The target was a hemerythrin domain-containing protein from Alphaproteobacteria.

Target sequence: MRQTVTIIRTEHRRLAAIINCFIGVLGDVEAQKNEPDFELLELIHDYFRSFLYKFHHPKEDQHLFPALLKVCPELSETIEKLEAEHEKGLVYLENLETSFMAFKENPASGLAAYIDAARTYRDFEWQHMGLEEKEILPVAEEKLPEETWIALDAIFTDHDDPVFGDRPTKKFETLLSKIVNTAPAPHGLAGK

Starting minibinder sequence: MKTKEEIKEEFLEKVRKALKENPKEYFKLYEDLIDYLVDKLSQEDYPFIVDVADEMLEIARKW

Structure prediction before any mutation:
Amino acid sequence: MRQTVTIIRTEHRRLAAIINCFIGVLGDVEAQKNEPDFELLELIHDYFRSFLYKFHHPKEDQHLFPALLKVCPELSETIEKLEAEHEKGLVYLENLETSFMAFKENPASGLAAYIDAARTYRDFEWQHMGLEEKEILPVAEEKLPEETWIALDAIFTDHDDPVFGDRPTKKFETLLSKIVNTAPAPHGLAGK
Amino acid sequence: MKTKEEIKEEFLEKVRKALKENPKEYFKLYEDLIDYLVDKLSQEDYPFIVDVADEMLEIARKW
Repeated sequence: MRQTVTIIRTEHRRLAAIINCFIGVLGDVEAQKNEPDFELLELIHDYFRSFLYKFHHPKEDQHLFPALLKVCPELSETIEKLEAEHEKGLVYLENLETSFMAFKENPASGLAAYIDAARTYRDFEWQHMGLEEKEILPVAEEKLPEETWIALDAIFTDHDDPVFGDRPTKKFETLLSKIVNTAPAPHGLAGK
Repeated sequence: MKTKEEIKEEFLEKVRKALKENPKEYFKLYEDLIDYLVDKLSQEDYPFIVDVADEMLEIARKW
């Protein structure tokens, strides 16, 4: 498996796990097992917006998809769909963020709509990641030439910036670790 | 060849075991569920994967 493909699959698994942690934490609030932890929820929302839309999707849109279209133009419809889904996902994320604001304002009346928005967001993102991994990644592994993989692997394996400090991957690993260690068991690792 | 029901019961049994023995393993089971979706099921099977995930969450909610 190519290093770029391993990175994309790993990033997808991390997102899927955090979305599920998020829904589990909200389910505990609904069941009256826990009070809402708004600081934790803020971290999770930061992960969705920062990691997915400022880091993960741009690497695919700017590098993987254009490289694949050059050797496999028959994928143009699928890639256009995936690019459109990156834009549509922002609408789902905005709706989720709006429902979070309403939940913070009035937790008793806002919780059900917030959980519904969280499940809608999960359903969208899981289907989107599934489409990429079923329809794009196997074709990329089969069709892309070695020199293209060398370039993609360099792009997808970021490095420490000697002027500005930590590489983006390290920043998002720190945020992920904070979420996982703050979320209560079994949804995360805190307590117990 | 396992049925979808048998696959679901395997995941749910792993959840029960993880919650009893090592809750850290529960977190990883969702990665395995996504691996299963990608590697074994068509896109048409997505409602099944969501159903399994929701049942795993229900078990965790009662923990």

All structures here were modelled, and every effect on binding was predicted from them rather than measured.

The first variant carried Leu41Lys, in a binder loop where the leucine made a backbone hydrogen bond to target Lys134. It was less likely to bind, by the model, so the starting design remained the incumbent. The variant could not be placed reliably on the target, but a new positive charge near Lys134 may have been unfavorable.

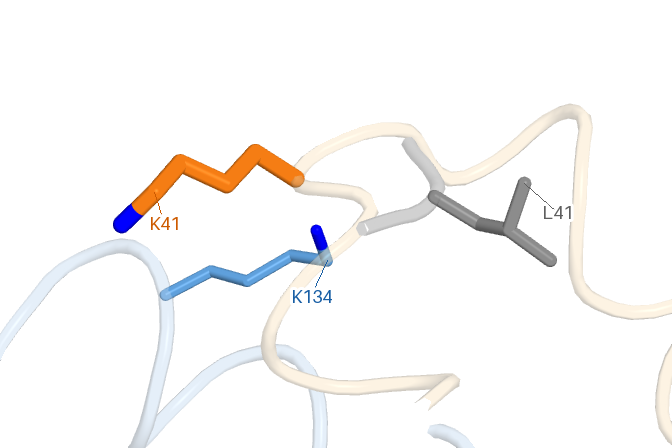
Leu41Lys laid onto the earlier design's pose near target Lys134, with the old side chain gray, the new one orange and the target's residues blue. In every panel, a dashed line is a polar contact in that particular model; the text counts only contacts that most of the models share.

Ala60Tyr replaced a small residue in the binder's third helix that only grazed target Lys33, Pro186 and His187. The result was a large predicted loss. No trustworthy pose emerged, though a tyrosine may simply have been too bulky beside these target loops.

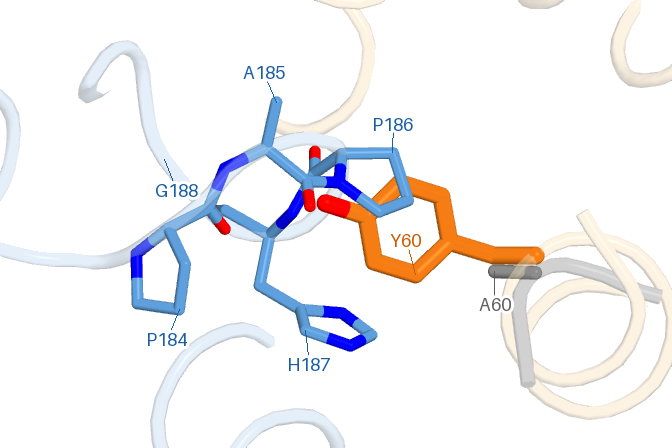
Ala60Tyr laid onto the earlier design's pose, with target residues Pro184 through Gly188.

In the second helix, Phe27Tyr added a hydroxyl to a ring that lay against target Ala17 and Val180. This variant underperformed in silico. The tyrosine kept Val180 but traded Ala17 for Leu189, while binder Trp63 lost target Ala185 and Pro186. A polar group probably fitted poorly in this nonpolar patch.

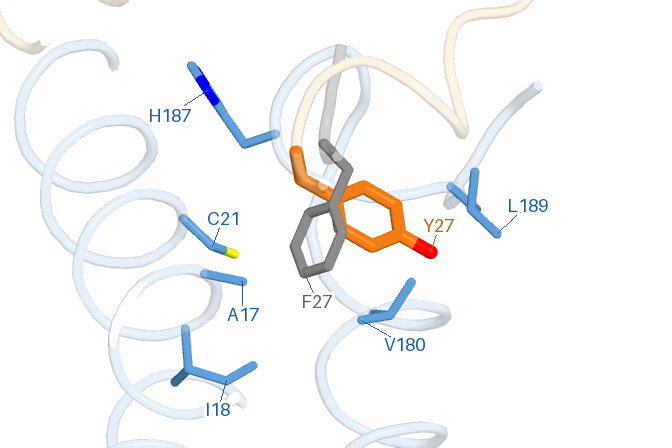
Phe27Tyr among target Ala17, Ile18, Cys21, Val180 and Leu189.

Tyr30Phe removed a hydroxyl one turn along, where the ring rested on target Asn20. The mutation was predicted to strengthen binding, and the variant became the incumbent. Phe30 still met Asn20, while binder Ala53 lost target Trp126 and binder Trp63 lost Ala185 and Pro186. The contacts therefore did not explain the gain; perhaps the hydroxyl had been costly to bury.

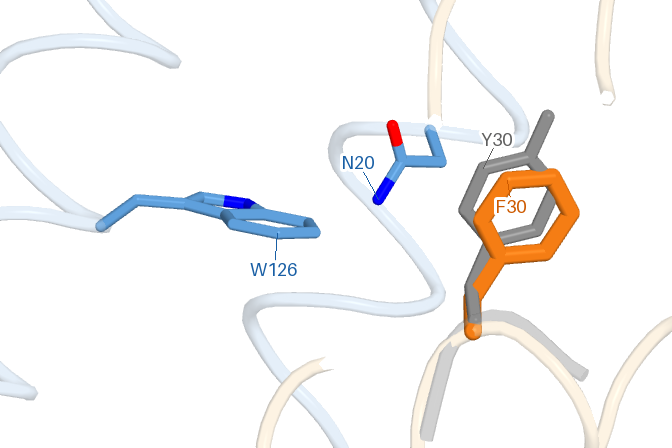
Tyr30Phe with target Asn20 and Trp126.

On the Phe30 background, Asp54Tyr replaced a third-helix carboxylate that formed salt bridges with target Arg119 and Arg122. By the model, this variant was far less likely to bind. Its placement was too uncertain to assign contacts, but a neutral ring would have forfeited the charge pairing, and its bulk may have added to the cost.

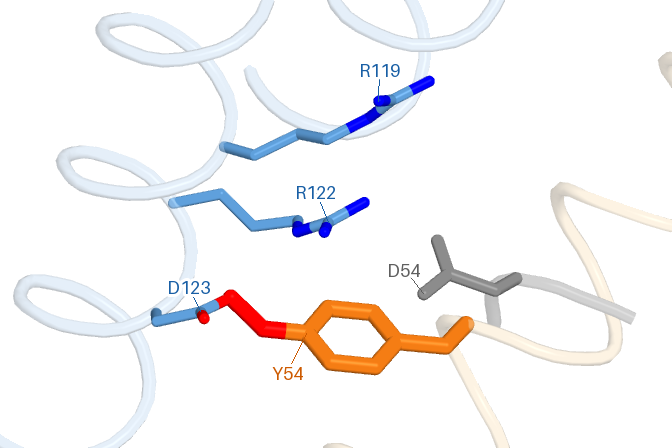
Asp54Tyr with target Arg119, Arg122 and Asp123.

Tyr46Gln exchanged a third-helix ring lying against target Gln127 for a flexible amide. Predicted binding was essentially unchanged, and the mutation was not kept. Gln46 retained that contact and hydrogen-bonded to the backbone of target Asp123, while binder Val50 and Ala53 picked up Asp123 and Trp126, respectively. These additions may have offset the missing aromatic surface.

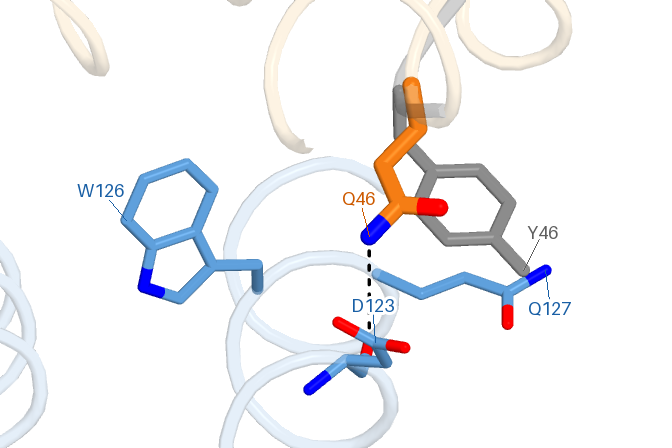
Tyr46Gln with target Asp123, Trp126 and Gln127.

Near the binder's C terminus, Arg61Tyr altered a residue that touched target Ala31 and made a backbone hydrogen bond to Lys33. It was predicted to weaken binding greatly. The tyrosine preserved that bond but lay against target Gly24 and Gly27 instead of Ala31, and binder Leu37 lost its backbone bond to target Lys134. Removing a positive charge near the target's acidic Asp28 and Glu30 was a plausible cause, perhaps compounded by the rigid ring.

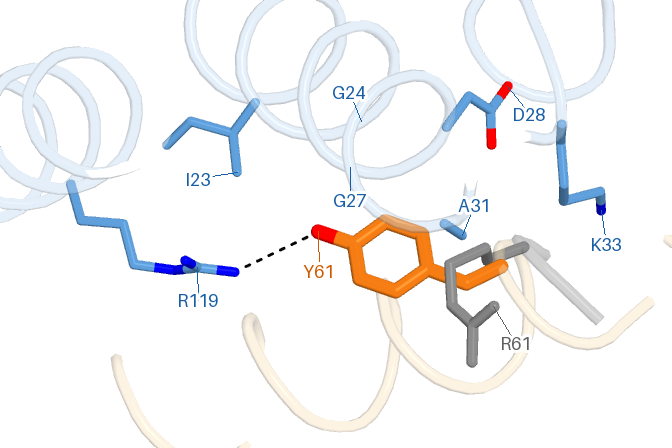
Arg61Tyr with target Gly24, Gly27, Asp28, Ala31 and Lys33.

Gln43Met changed a residue early in the third helix that contacted target Gly130 and hydrogen-bonded to the backbone of Gln127. In silico it roughly matched the incumbent, which stayed in place. Methionine lay across target Gln127, Gly130 and Lys134; binder Ala53 regained Trp126, and binder Leu37 lost its bond to Lys134. Extra packing seemed to balance the lost hydrogen bonding.

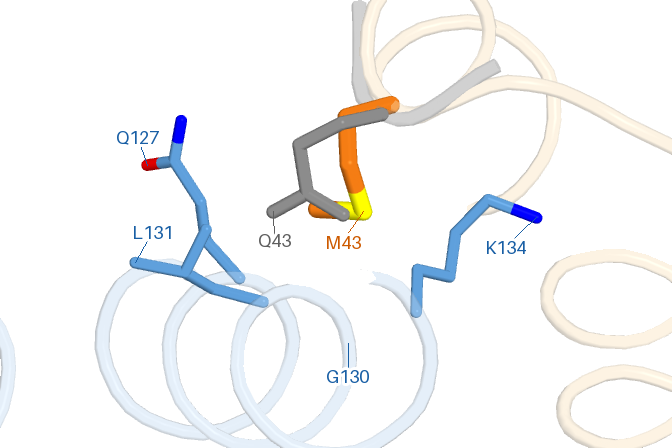
Gln43Met with target Gln127, Gly130, Leu131 and Lys134.

Ala60Phe revisited the alanine, which in this incumbent sat against target Pro186. A predicted loss followed. The ring reached both Pro186 and His187, and contacts appeared elsewhere, including binder Phe30 with target Ala17. However, binder Leu33 came off target Trp126 and Leu37 lost its bond to Lys134. Taken with the tyrosine result, this suggested that a large ring here disturbed the binder's overall seating.

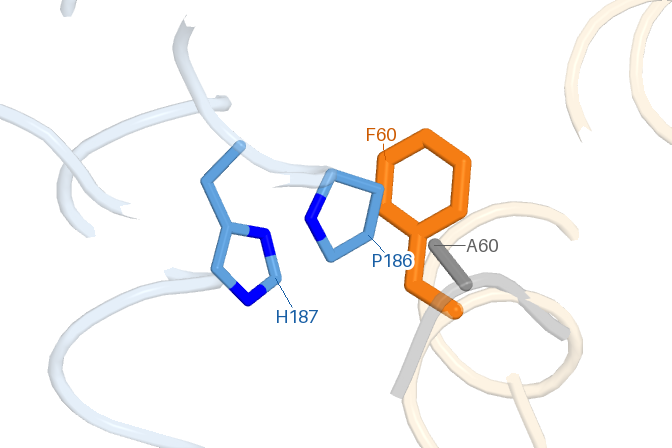
Ala60Phe with target Pro186 and His187.

Arg61Glu reversed the charge of the residue that met target Ala31 and bonded through the backbone to Lys33. The variant underperformed the incumbent in silico. Both contacts survived, and binder Glu31 even gained a salt bridge to target Arg14, so the contacts alone gave no explanation. As with Arg61Tyr, the nearby acidic surface may have preferred a positive side chain.

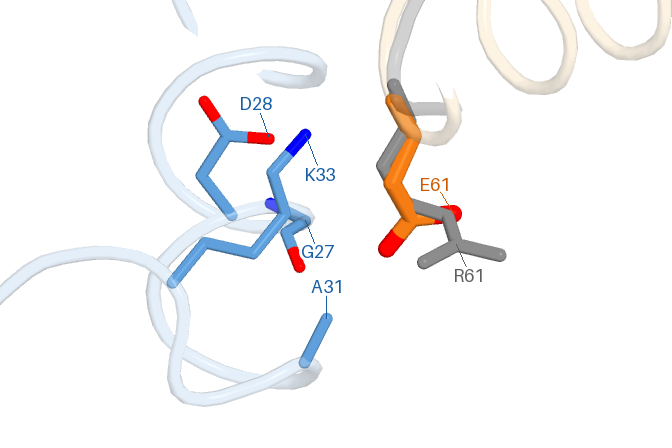
Arg61Glu with target Gly27, Asp28, Ala31 and Lys33.

Asp35Glu lengthened a second-helix acid that was paired with target Arg9 and Arg13. The model saw no real difference, so the aspartate stayed. Glutamate made the same salt bridges, while binder Phe27 gained target Ile18 and binder Trp63 gained a backbone bond to target Lys33. The flexible arginines could presumably accommodate either length.

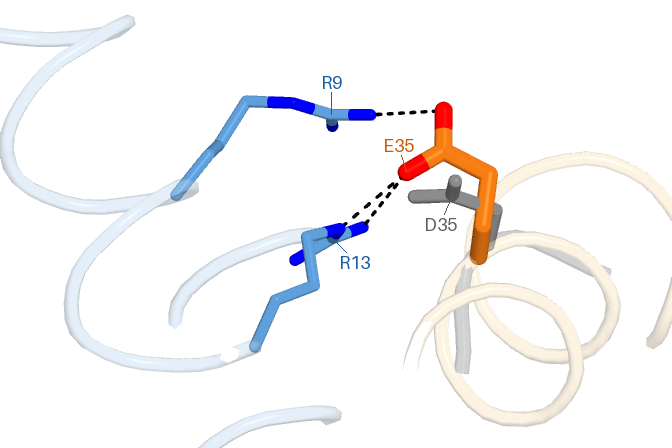
Asp35Glu with target Arg9 and Arg13.

Next door, Ile34Tyr enlarged a side chain that contacted target Ala16 and Trp126. This brought a predicted gain and was carried forward with Phe30. Tyr34 kept those partners, extended to His12, Arg13, Met129 and Glu133, and hydrogen-bonded to Glu133 and the backbones of Met129 and Gly130. Binder Asp35 lost its salt bridge to Arg9, but binder Phe30 and Glu31 both reached target Ala17. The ring probably filled the space between the target helices more completely, with polar partners available for its hydroxyl.

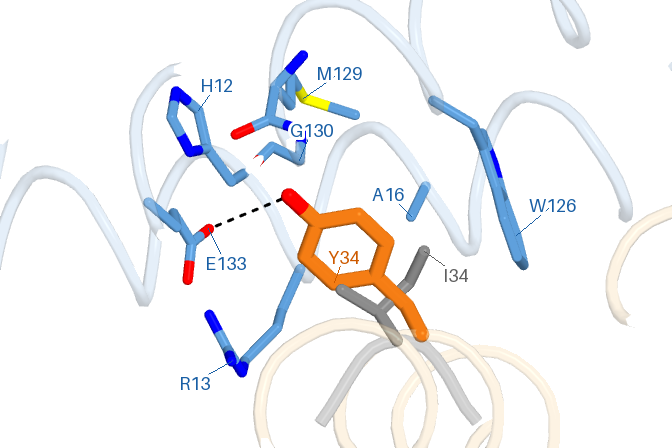
Ile34Tyr among target His12, Arg13, Ala16, Trp126, Met129, Gly130 and Glu133.

Leu57Gln put a polar residue where the third helix leaned on target Ile23. The change was neutral in silico and was not retained. Gln57 exchanged that packing for a hydrogen bond to the backbone of target Asn20. Some polar links vanished elsewhere, including a salt bridge the incumbent had between binder Arg61 and target Glu30. The new bond may have compensated in part.

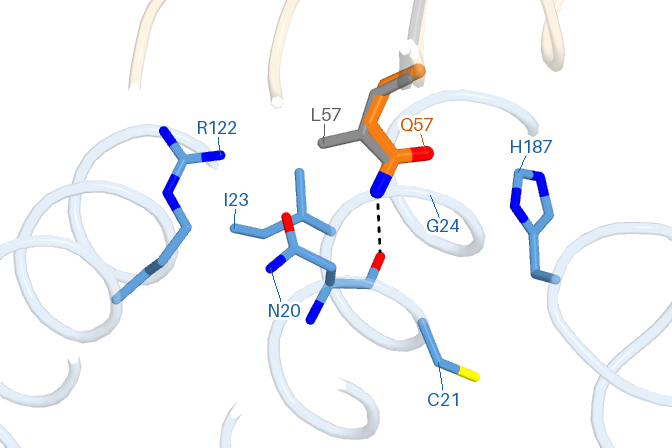
Leu57Gln with target Asn20, Cys21, Ile23 and Gly24.

Leu37Tyr changed a second-helix residue whose link to the target was a backbone hydrogen bond to Lys134. The variant outperformed the incumbent by a wide margin in silico and replaced it. Tyr37 kept the bond and added packing against target Trp126 and Lys134. Binder Gln43 gained contact with Gly130 and a bond to the backbone of Leu131, although Tyr34 gave up its bonds to the target backbone. The larger ring likely covered indole and lysine surface that leucine had left unused.

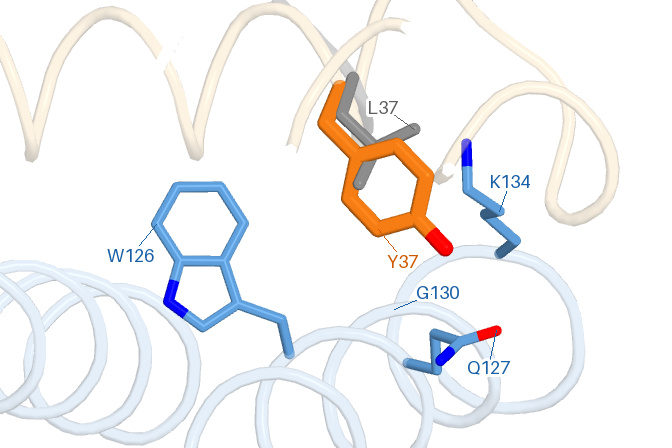
Leu37Tyr with target Trp126, Gln127, Gly130 and Lys134.

Asp39Tyr replaced a second-helix acid that formed a salt bridge with target Arg9. The variant was about as likely to bind as the incumbent, by the model, and was not adopted. Tyr39 lay against Arg9 and hydrogen-bonded to it, while binder Lys24 lost target Leu189 and binder Gln43 lost Gly130. One way of engaging the arginine had apparently substituted for another.

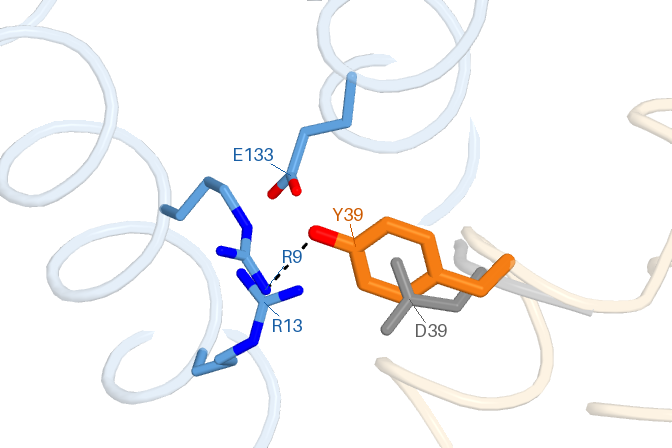
Asp39Tyr with target Arg9, Arg13 and Glu133.

The best design in the series combined Tyr30Phe, Ile34Tyr and Leu37Tyr, and the model rated it far more likely to bind than the starting design, with a confidently predicted interface.

Final sequence: MKTKEEIKEEFLEKVRKALKENPKEYFKLFEDLYDYYVDKLSQEDYPFIVDVADEMLEIARKW

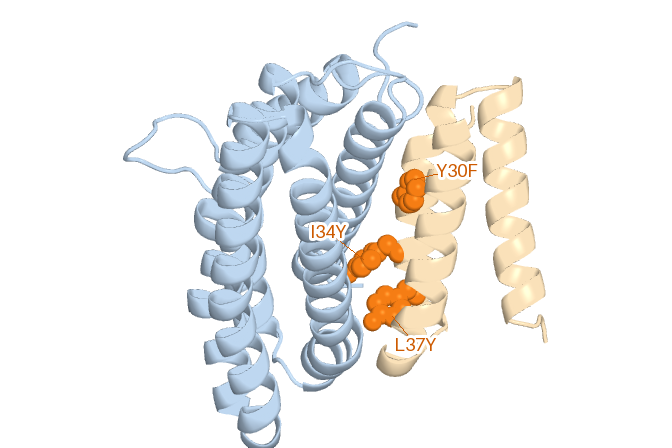
The whole final complex, with the target pale blue, the binder pale orange and the side chains that differ from the start as orange spheres.

Against this target, the predictions favored an aromatic face on the binder's second helix. Phenylalanine was preferred to tyrosine at positions 27 and 30, around target Ala17 and Asn20. Tyrosine was preferred to the original aliphatic residues at 34 and 37, where the rings met target Trp126 and reached Glu133 and Lys134, respectively. Around that core, the predictions favored keeping binder Asp54 opposite target Arg122 and binder Arg61 near target Glu30. Binder positions 35, 39, 43, 46 and 57 each tolerated the single alternative tried, without predicted benefit. The changes to avoid were a large ring in place of Ala60, lysine in place of Leu41, and removing the charge at 54 or removing or reversing it at 61.